# Mutating a minibinder against a ParB domain nuclease

An arginine stands out from one helix of the target, offering a positive charge and a long aliphatic stem beside a patch of leucines. The target is a ParB domain protein nuclease from a mine drainage metagenome, possibly a single domain of the full protein, and its partner here is a helical minibinder of 82 residues. The structures and binding effects below may be plausible, but all are computed and none is measured.

Target sequence: MTPGTEPSTARSPPQRAREFRYRFELLPLAALRAHEAVDPENLLQVLGKIRRQHLVDEPILVAEAADGLFVVLNGHHRFAALRELGAQRAPAWVVDYEGEAVVLERWPGSRVQTPPTKAEVVERALSGDLFPPKTTRHRLTSPLPTRVTHLADLR

Starting binder: QELDPNGLTPAERAAILARAYLHRFERGSVPSNLEGYRPFARRLDELLRELEAIDTPESRRYHRRLRAAMERKRAELEAAAA

This is the structural model for those sequences.
């Protein structure tokens, strides 16, 4: 019995069998756990964009884990950039990681022969023992709505 | 006052890079063999030169921390390759 799977009601059509459930939240940065290190040069690019635009044009993608923590699935550079900018929260799509709607893939050109498992992603995030940059890629089988968040709302 | 493609001063840029690289050393997410480590280290050598040029107490602290982390990792990888 999994009491924590409630639909995010405004942004996707219902599905009959295994419903793709998601919700938007402004999550405290302190509750977020990265599973993969950032590329520092890419971090600068993302940080510069947010600083110039004063907004985040796409929420990060996260999964709720035990103890009220959230594993970052996509958006590690936005997470790191927001921390550098002194934000207290990040805009996030919270999704059901265990279902089929989130597909974990190996990053193209990665030297690993098989992708990490979702369990390994969660283990790395909770331990803080990060994968190198460009190890994982999470693909959604259904699109999420566009959501722009002003940087001022993340303080 | 200085121009920067990302809207950052040279000191801000260098500090952000230094923190990101130190975090990678701390969390074990740097290359795990000499072949991968060498190009990674060459990029850090450029950052070390930037920190030297800035030459503030903060940039000198980042320089020292990065040099120490780089030397420790290189020695570790060289010992593992032996």
């Amino acid at each position: 019995m999994t009491p924590g799977t409630e639909p995010s009601t405004a942004r996707s059509p219902p599905q009959r069998a295994r419903e793709f459930r998601y919700r938007f939240e402004l999550l405290p940065l302190a509750a977020l756990r990265a599973h993969e290190a950032v590329d520092p040069e890419n971090l600068l690019q993302v940080l510069g964009k947010i600083r110039r635009q004063h907004l985040v044009d796409e929420p990060i993608l996260v999964a709720e884990a035990a103890d009220g923590l959230f594993v970052v699935l996509n958006g590690h550079h936005r997470f790191a950039a927001l921390r550098e900018l002194g934000a207290q929260r990040a805009p996030a799509w919270v999704v059901d990681y265990e279902g089929e709607a989130v597909v974990l893939e190996r990053w193209p050109g990665s030297r690993v022969q098989t992708p990490p498992t979702k369990a390994e992603v969660v283990e790395r995030a909770l331990s803080g023992d990060l994968f190198p940059p460009k190890t994982t890629r999470h693909r959604l089988t259904s699109p999420l709505p566009t959501r722009v968040t002003h940087l001022a709302d993340l303080r | 006052q200085e121009l920067d493609p990302n809207g950052l001063t040279p000191a801000e840029r260098a500090a952000i890079l230094a923190r990101a690289y130190l975090h990678r050393f701390e969390r074990g997410s740097v290359p795990s063999n000499l072949e991968g480590y060498r190009p990674f280290a060459r990029r850090l050598d450029e950052l070390l030169r930037e920190l030297e040029a800035i030459d503030t107490p903060e940039s000198r602290r980042y320089h020292r921390r990065l040099r120490a982390a780089m030397e420790r990792k290189r020695a570790e990888l060289e010992a593992a390759a032996a």

That arginine is the target's R51. In the starting model, the binder's first helix lies across target P40, L43, L44 and L47, with salt bridges from binder E12, R13 and R19 to target R51, E41 and E84, respectively. The far end of this helix reaches a target loop around L130. Each round mutates the working design, meaning the best so far, and is compared with it.

## Round 1: R13N and R24E

If R13N and R24E are made together, binding is predicted to be far poorer. Binder R13 forms a salt bridge with target E41 and leans on L44, while binder R24 touches target A37, P40 and P133. The mutant settles into a different pose, where N13 only grazes target L126 and E24 lies against T117, K118 and A119, hydrogen bonding to the backbone of the last two.

The new contacts evidently do not make up for the old. Both mutations alter charge and shorten a side chain, so neither can be blamed alone. The starting binder remains the working design.

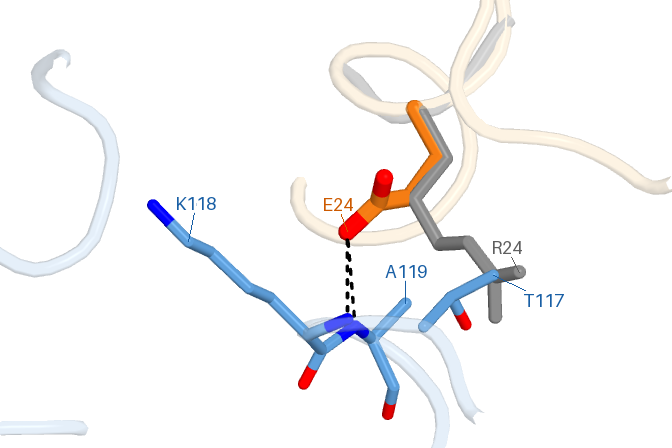
R24E near target T117, K118 and A119, with the old binder laid onto the new pose; the old side chain is gray, the new one orange and target residues blue. Here and below, any dashes link polar atoms that lie close in one sampled model; the description keeps to bonds found in a majority of the models.

## Round 2: Y21T

What Y21T does to predicted binding is reduce it sharply. Binder Y21 rests against target P40, and with threonine the binder cannot be placed reliably at all. Aromatic rings pair well with proline, whereas threonine is short and less suited to a helix. Either property could account for the loss, and Y21 stays.

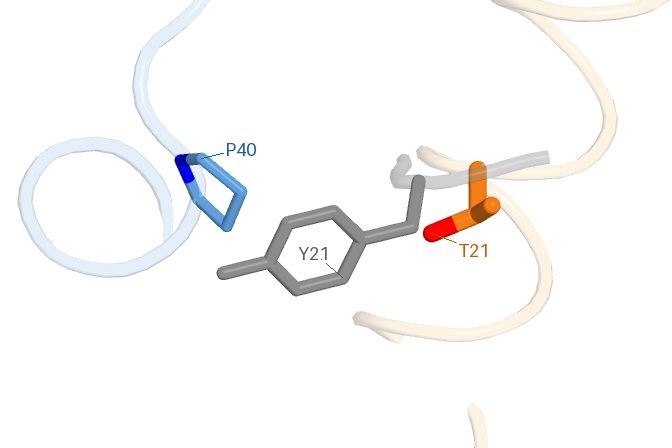
Y21T beside target P40.

## Round 3: R27H

With R27H, the binder is predicted to hold the target about as firmly. Binder R27 lies against target L130. Histidine keeps that contact, hydrogen bonds to the backbone of target G128, and makes a backbone-to-backbone hydrogen bond with L130. These bonds bring no clear gain, but the result suggests that arginine's full charge is dispensable here. The mutation is not carried forward.

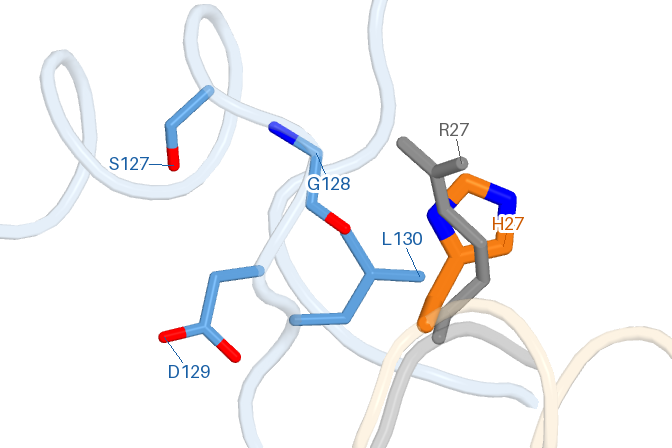
R27H beside target S127, G128, D129 and L130.

## Round 4: L8F and A69H

Upon mutation to L8F and A69H, the complex is expected to form more readily. Binder L8, in the loop before the first helix, touches target L47 and R51. Phenylalanine keeps both and also reaches L44 and G48, where the lack of a side chain leaves room for a ring. Position 69, in the binder's third helix, has no lasting contact with the target as either alanine or histidine.

The wider nonpolar contact is a tempting explanation, but this round cannot separate the mutations. Both enter the working design.

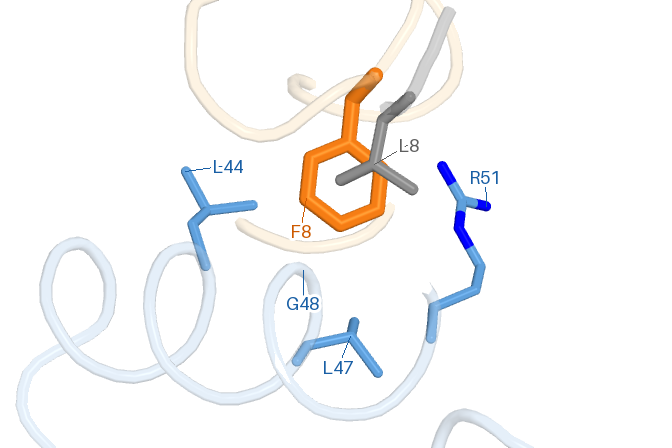
L8F beside target L44, L47, G48 and R51.

## Round 5: R27Q

If R27Q is made, predicted binding is poorer. In the current model, binder R27 touches target G128 and L130, and its backbone hydrogen bonds to that of L130. Glutamine retains only the packing against L130.

Since histidine was tolerated, lost charge is an incomplete explanation. Arginine and histidine both engage G128 and support the backbone bond, so the fit against this loop may matter more. R27 stays.

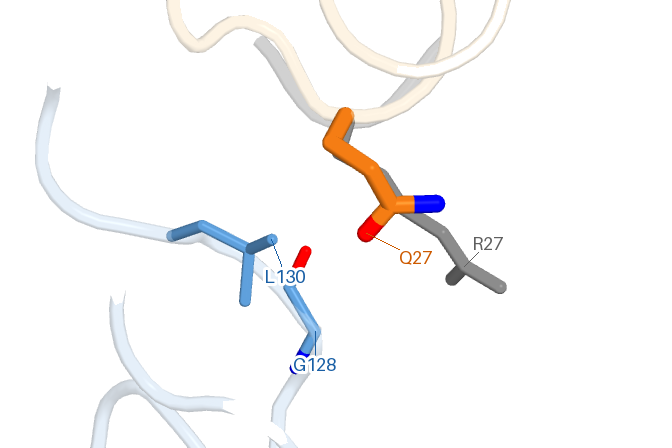
R27Q beside target G128 and L130.

## Round 6: F8W

The modelled effect of F8W is a large drop in binding. Tryptophan still touches target L44, L47 and R51, but loses phenylalanine's contact with G48. Binder N6 now meets G48 and hydrogen bonds to target R52, while the salt bridge between binder E12 and target R51 disappears.

The larger ring probably rearranges this corner of the interface at the expense of that charge pair. The working design keeps F8.

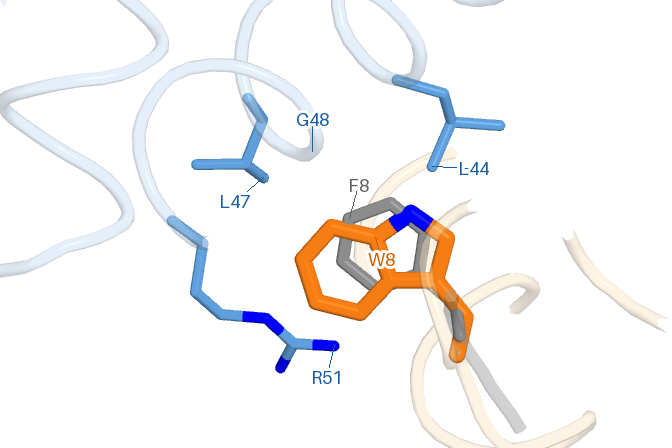
F8W beside target L44, L47, G48 and R51.

## Round 7: R19Y

With R19Y, the binder holds the target much less firmly in the prediction. Binder R19, on the first helix, forms a salt bridge with target E84, which tyrosine merely brushes. A neutral, rigid ring is a poor substitute for a flexible cation facing a carboxylate, so the lost bridge is the likely cause. R19 is retained.

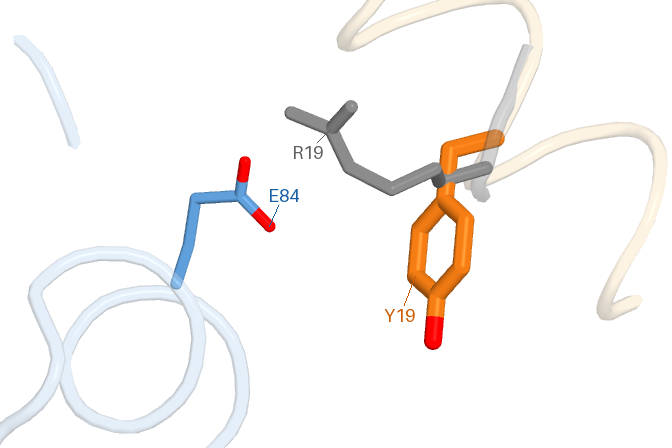
R19Y beside target E84.

## Round 8: F8M and R19L

When F8M and R19L are combined, the complex is predicted to form far less readily. No trustworthy pose emerges, so there are no new contacts to read. Methionine replaces the binder's ring against target L44, L47, G48 and R51, and leucine cannot form a salt bridge with target E84. The result agrees with R19Y, although the share due to each mutation is unknown. Neither is kept.

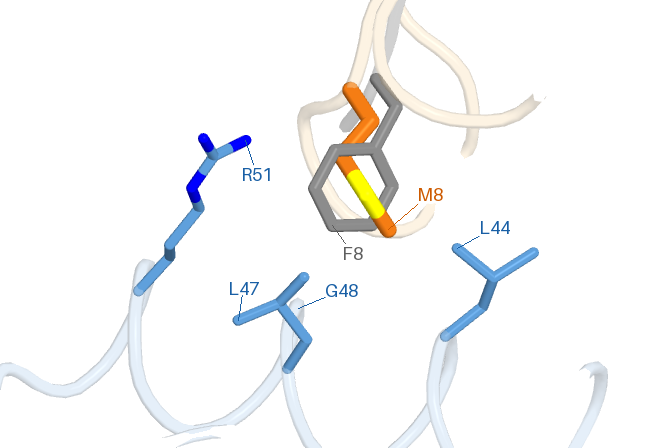
F8M beside target L44, L47, G48 and R51.

## Round 9: F8L

If F8L restores the original leucine, binding is expected to be comparable. Of phenylalanine's partners, leucine keeps only target R51. Binder N6 gains a contact with target G48 and a hydrogen bond to R52, while binder R13 loses its salt bridge to target E41.

This variant still carries H69, so it tests position 8 alone and shows that phenylalanine cannot simply be credited with the gain in round 4. The contacts do not reveal what H69 might contribute. The working design keeps F8 and H69.

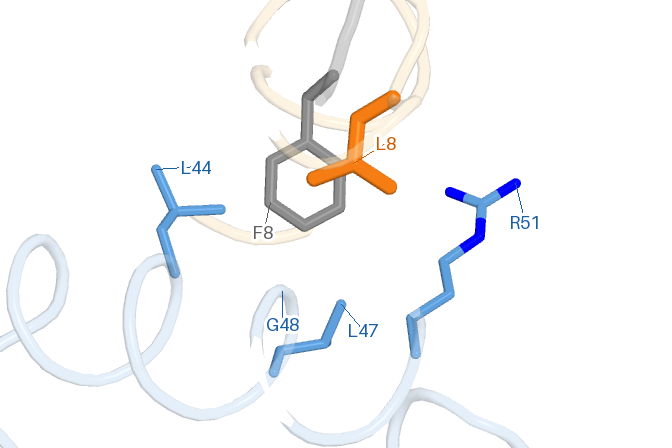
F8L beside target L44, L47, G48 and R51.

## Round 10: S29W

What S29W does to computed binding is weaken it greatly. Binder S29 sits in the loop after the first helix and touches target L130. Tryptophan touches the same residue without finding another partner, and binder R24 loses its contact with target A37. The bulky ring may displace its neighbours, even though a leucine looks like an inviting partner. S29 stays.

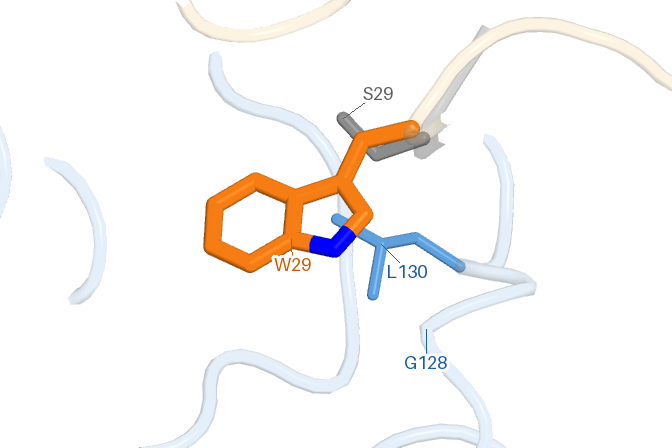
S29W near target G128 and L130, with the old binder laid onto the new pose.

## Round 11: S29N

With S29N, the binder's predicted hold on the target is weaker. Asparagine keeps target L130, reaches A37 and hydrogen bonds to the backbone of F131. A salt bridge between binder R43 and target E41, seen in the starting model, also returns. However, binder R24 again loses target A37.

Added contacts do not guarantee a better design. Both replacements are larger than serine and both disturb R24, which suggests that space is limited here. Serine is retained.

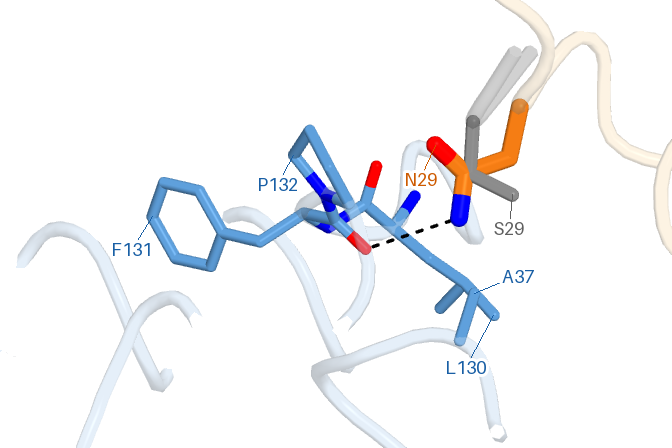
S29N beside target A37, L130, F131 and P132.

## Round 12: G28N

Upon G28N, the modelled complex forms more readily. Binder G28, just past the first helix, scarcely meets target L130, whereas asparagine hydrogen bonds to target D129. Asparagine tolerates many of the turn conformations that glycine adopts, so it may add a polar anchor without straining the loop. N28 joins the working design.

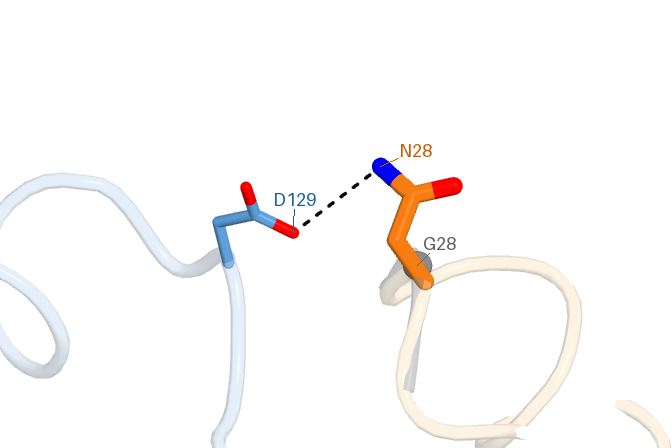
G28N beside target D129.

## Round 13: R24M

If R24M is made, binding is predicted to be better. Binder R24 currently touches target A37 and P133, without a salt bridge. Methionine lies against target P40 and P133, and binder I16 regains a contact with target L43.

A flexible, uncharged side chain plausibly suits the nonpolar proline rings better than a charged one. This would also fit the poor showing of glutamate in round 1, though that came with another mutation. M24 is carried forward.

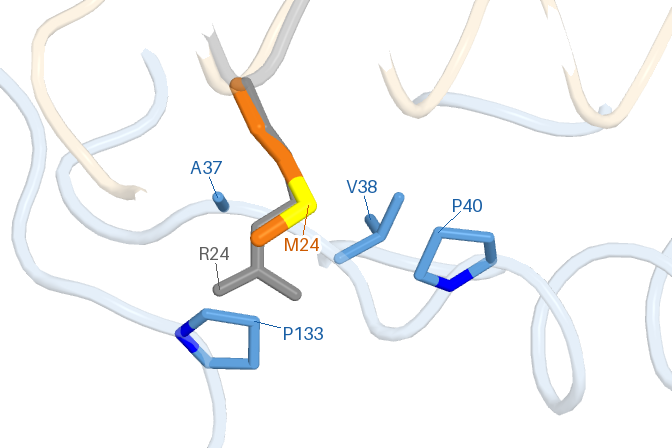
R24M beside target A37, V38, P40 and P133.

## Round 14: N33T and D55N

What N33T and D55N do to predicted binding is essentially nothing. Both positions lie in binder loops, and neither makes a persistent target contact before or after mutation. A neutral result is unsurprising for modest polar swaps away from the interface. The working design is unchanged.

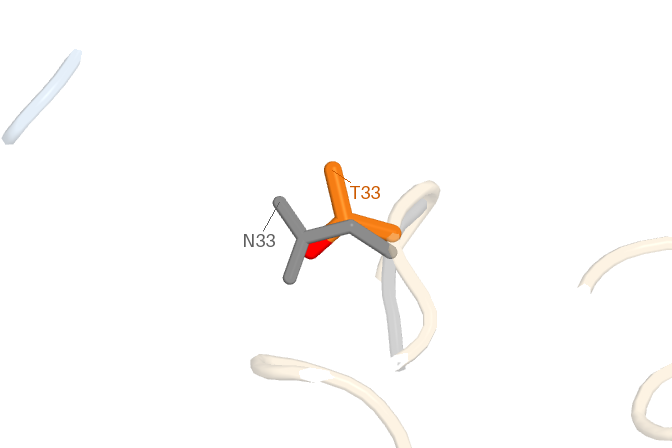
N33T, with no target residue close enough to be drawn.

## Round 15: N6Y and I54V

With N6Y and I54V, the binder is expected to hold the target about as firmly. Binder N6 touches target Q45, and tyrosine extends that contact to L44. Position 54, in the binder's second helix, stays clear of the target with either side chain. The extra contact at the rim brings no evident benefit in this pairing, and neither mutation is adopted.

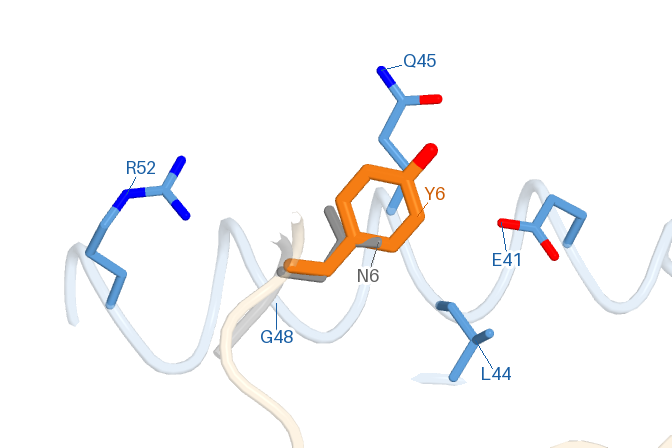
N6Y beside target E41, L44, Q45, G48 and R52.

## Round 16: N28G

Upon N28G, the complex is predicted to form far less readily. Glycine gives up the hydrogen bond to target D129 and only skims D129 and L130. Binder I16 also loses its contact with target L43. This reversal, made with M24 present, supports the idea that asparagine anchors the loop and may help seat the helix. N28 stays.

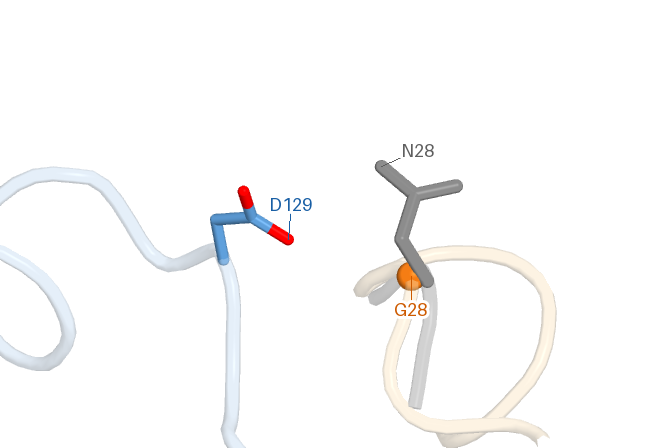
N28G beside target D129.

## The resulting design

The best design is the one from round 13, carrying L8F, R24M, G28N and A69H. Its predicted binding is far better than that of the start, and its interface is modelled with confidence.

Final binder: QELDPNGFTPAERAAILARAYLHMFERNSVPSNLEGYRPFARRLDELLRELEAIDTPESRRYHRRLRAHMERKRAELEAAAA

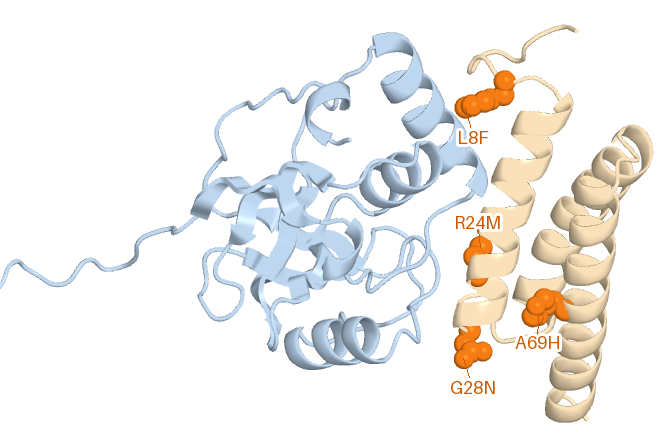
The final complex, with the target pale blue, the binder pale orange and side chains that differ from the start as orange spheres.

## What this target wants from a binder

The predictions favor a helix with a nonpolar face over target P40, L43, L44 and L47, supplied by binder I16, L17, A20 and Y21. Of these only Y21 was varied, and threonine is a poor replacement. An uncharged methionine at binder position 24 suits target P40 and P133. Position 8 accepts phenylalanine or leucine near target R51, but tryptophan is disfavored.

Charge pairs flank this core: binder E12 with target R51, R13 with E41, and R19 with E84. The evidence is clearest for keeping arginine at 19, while the R13 bridge can lapse without an evident predicted cost.

At the target's loop, the models favor asparagine at binder position 28 to bond with D129, arginine or histidine at 27 against L130, and a small serine at 29. They argue against glutamine at 27, glycine at 28, and asparagine or tryptophan at 29, even where the replacement adds contacts.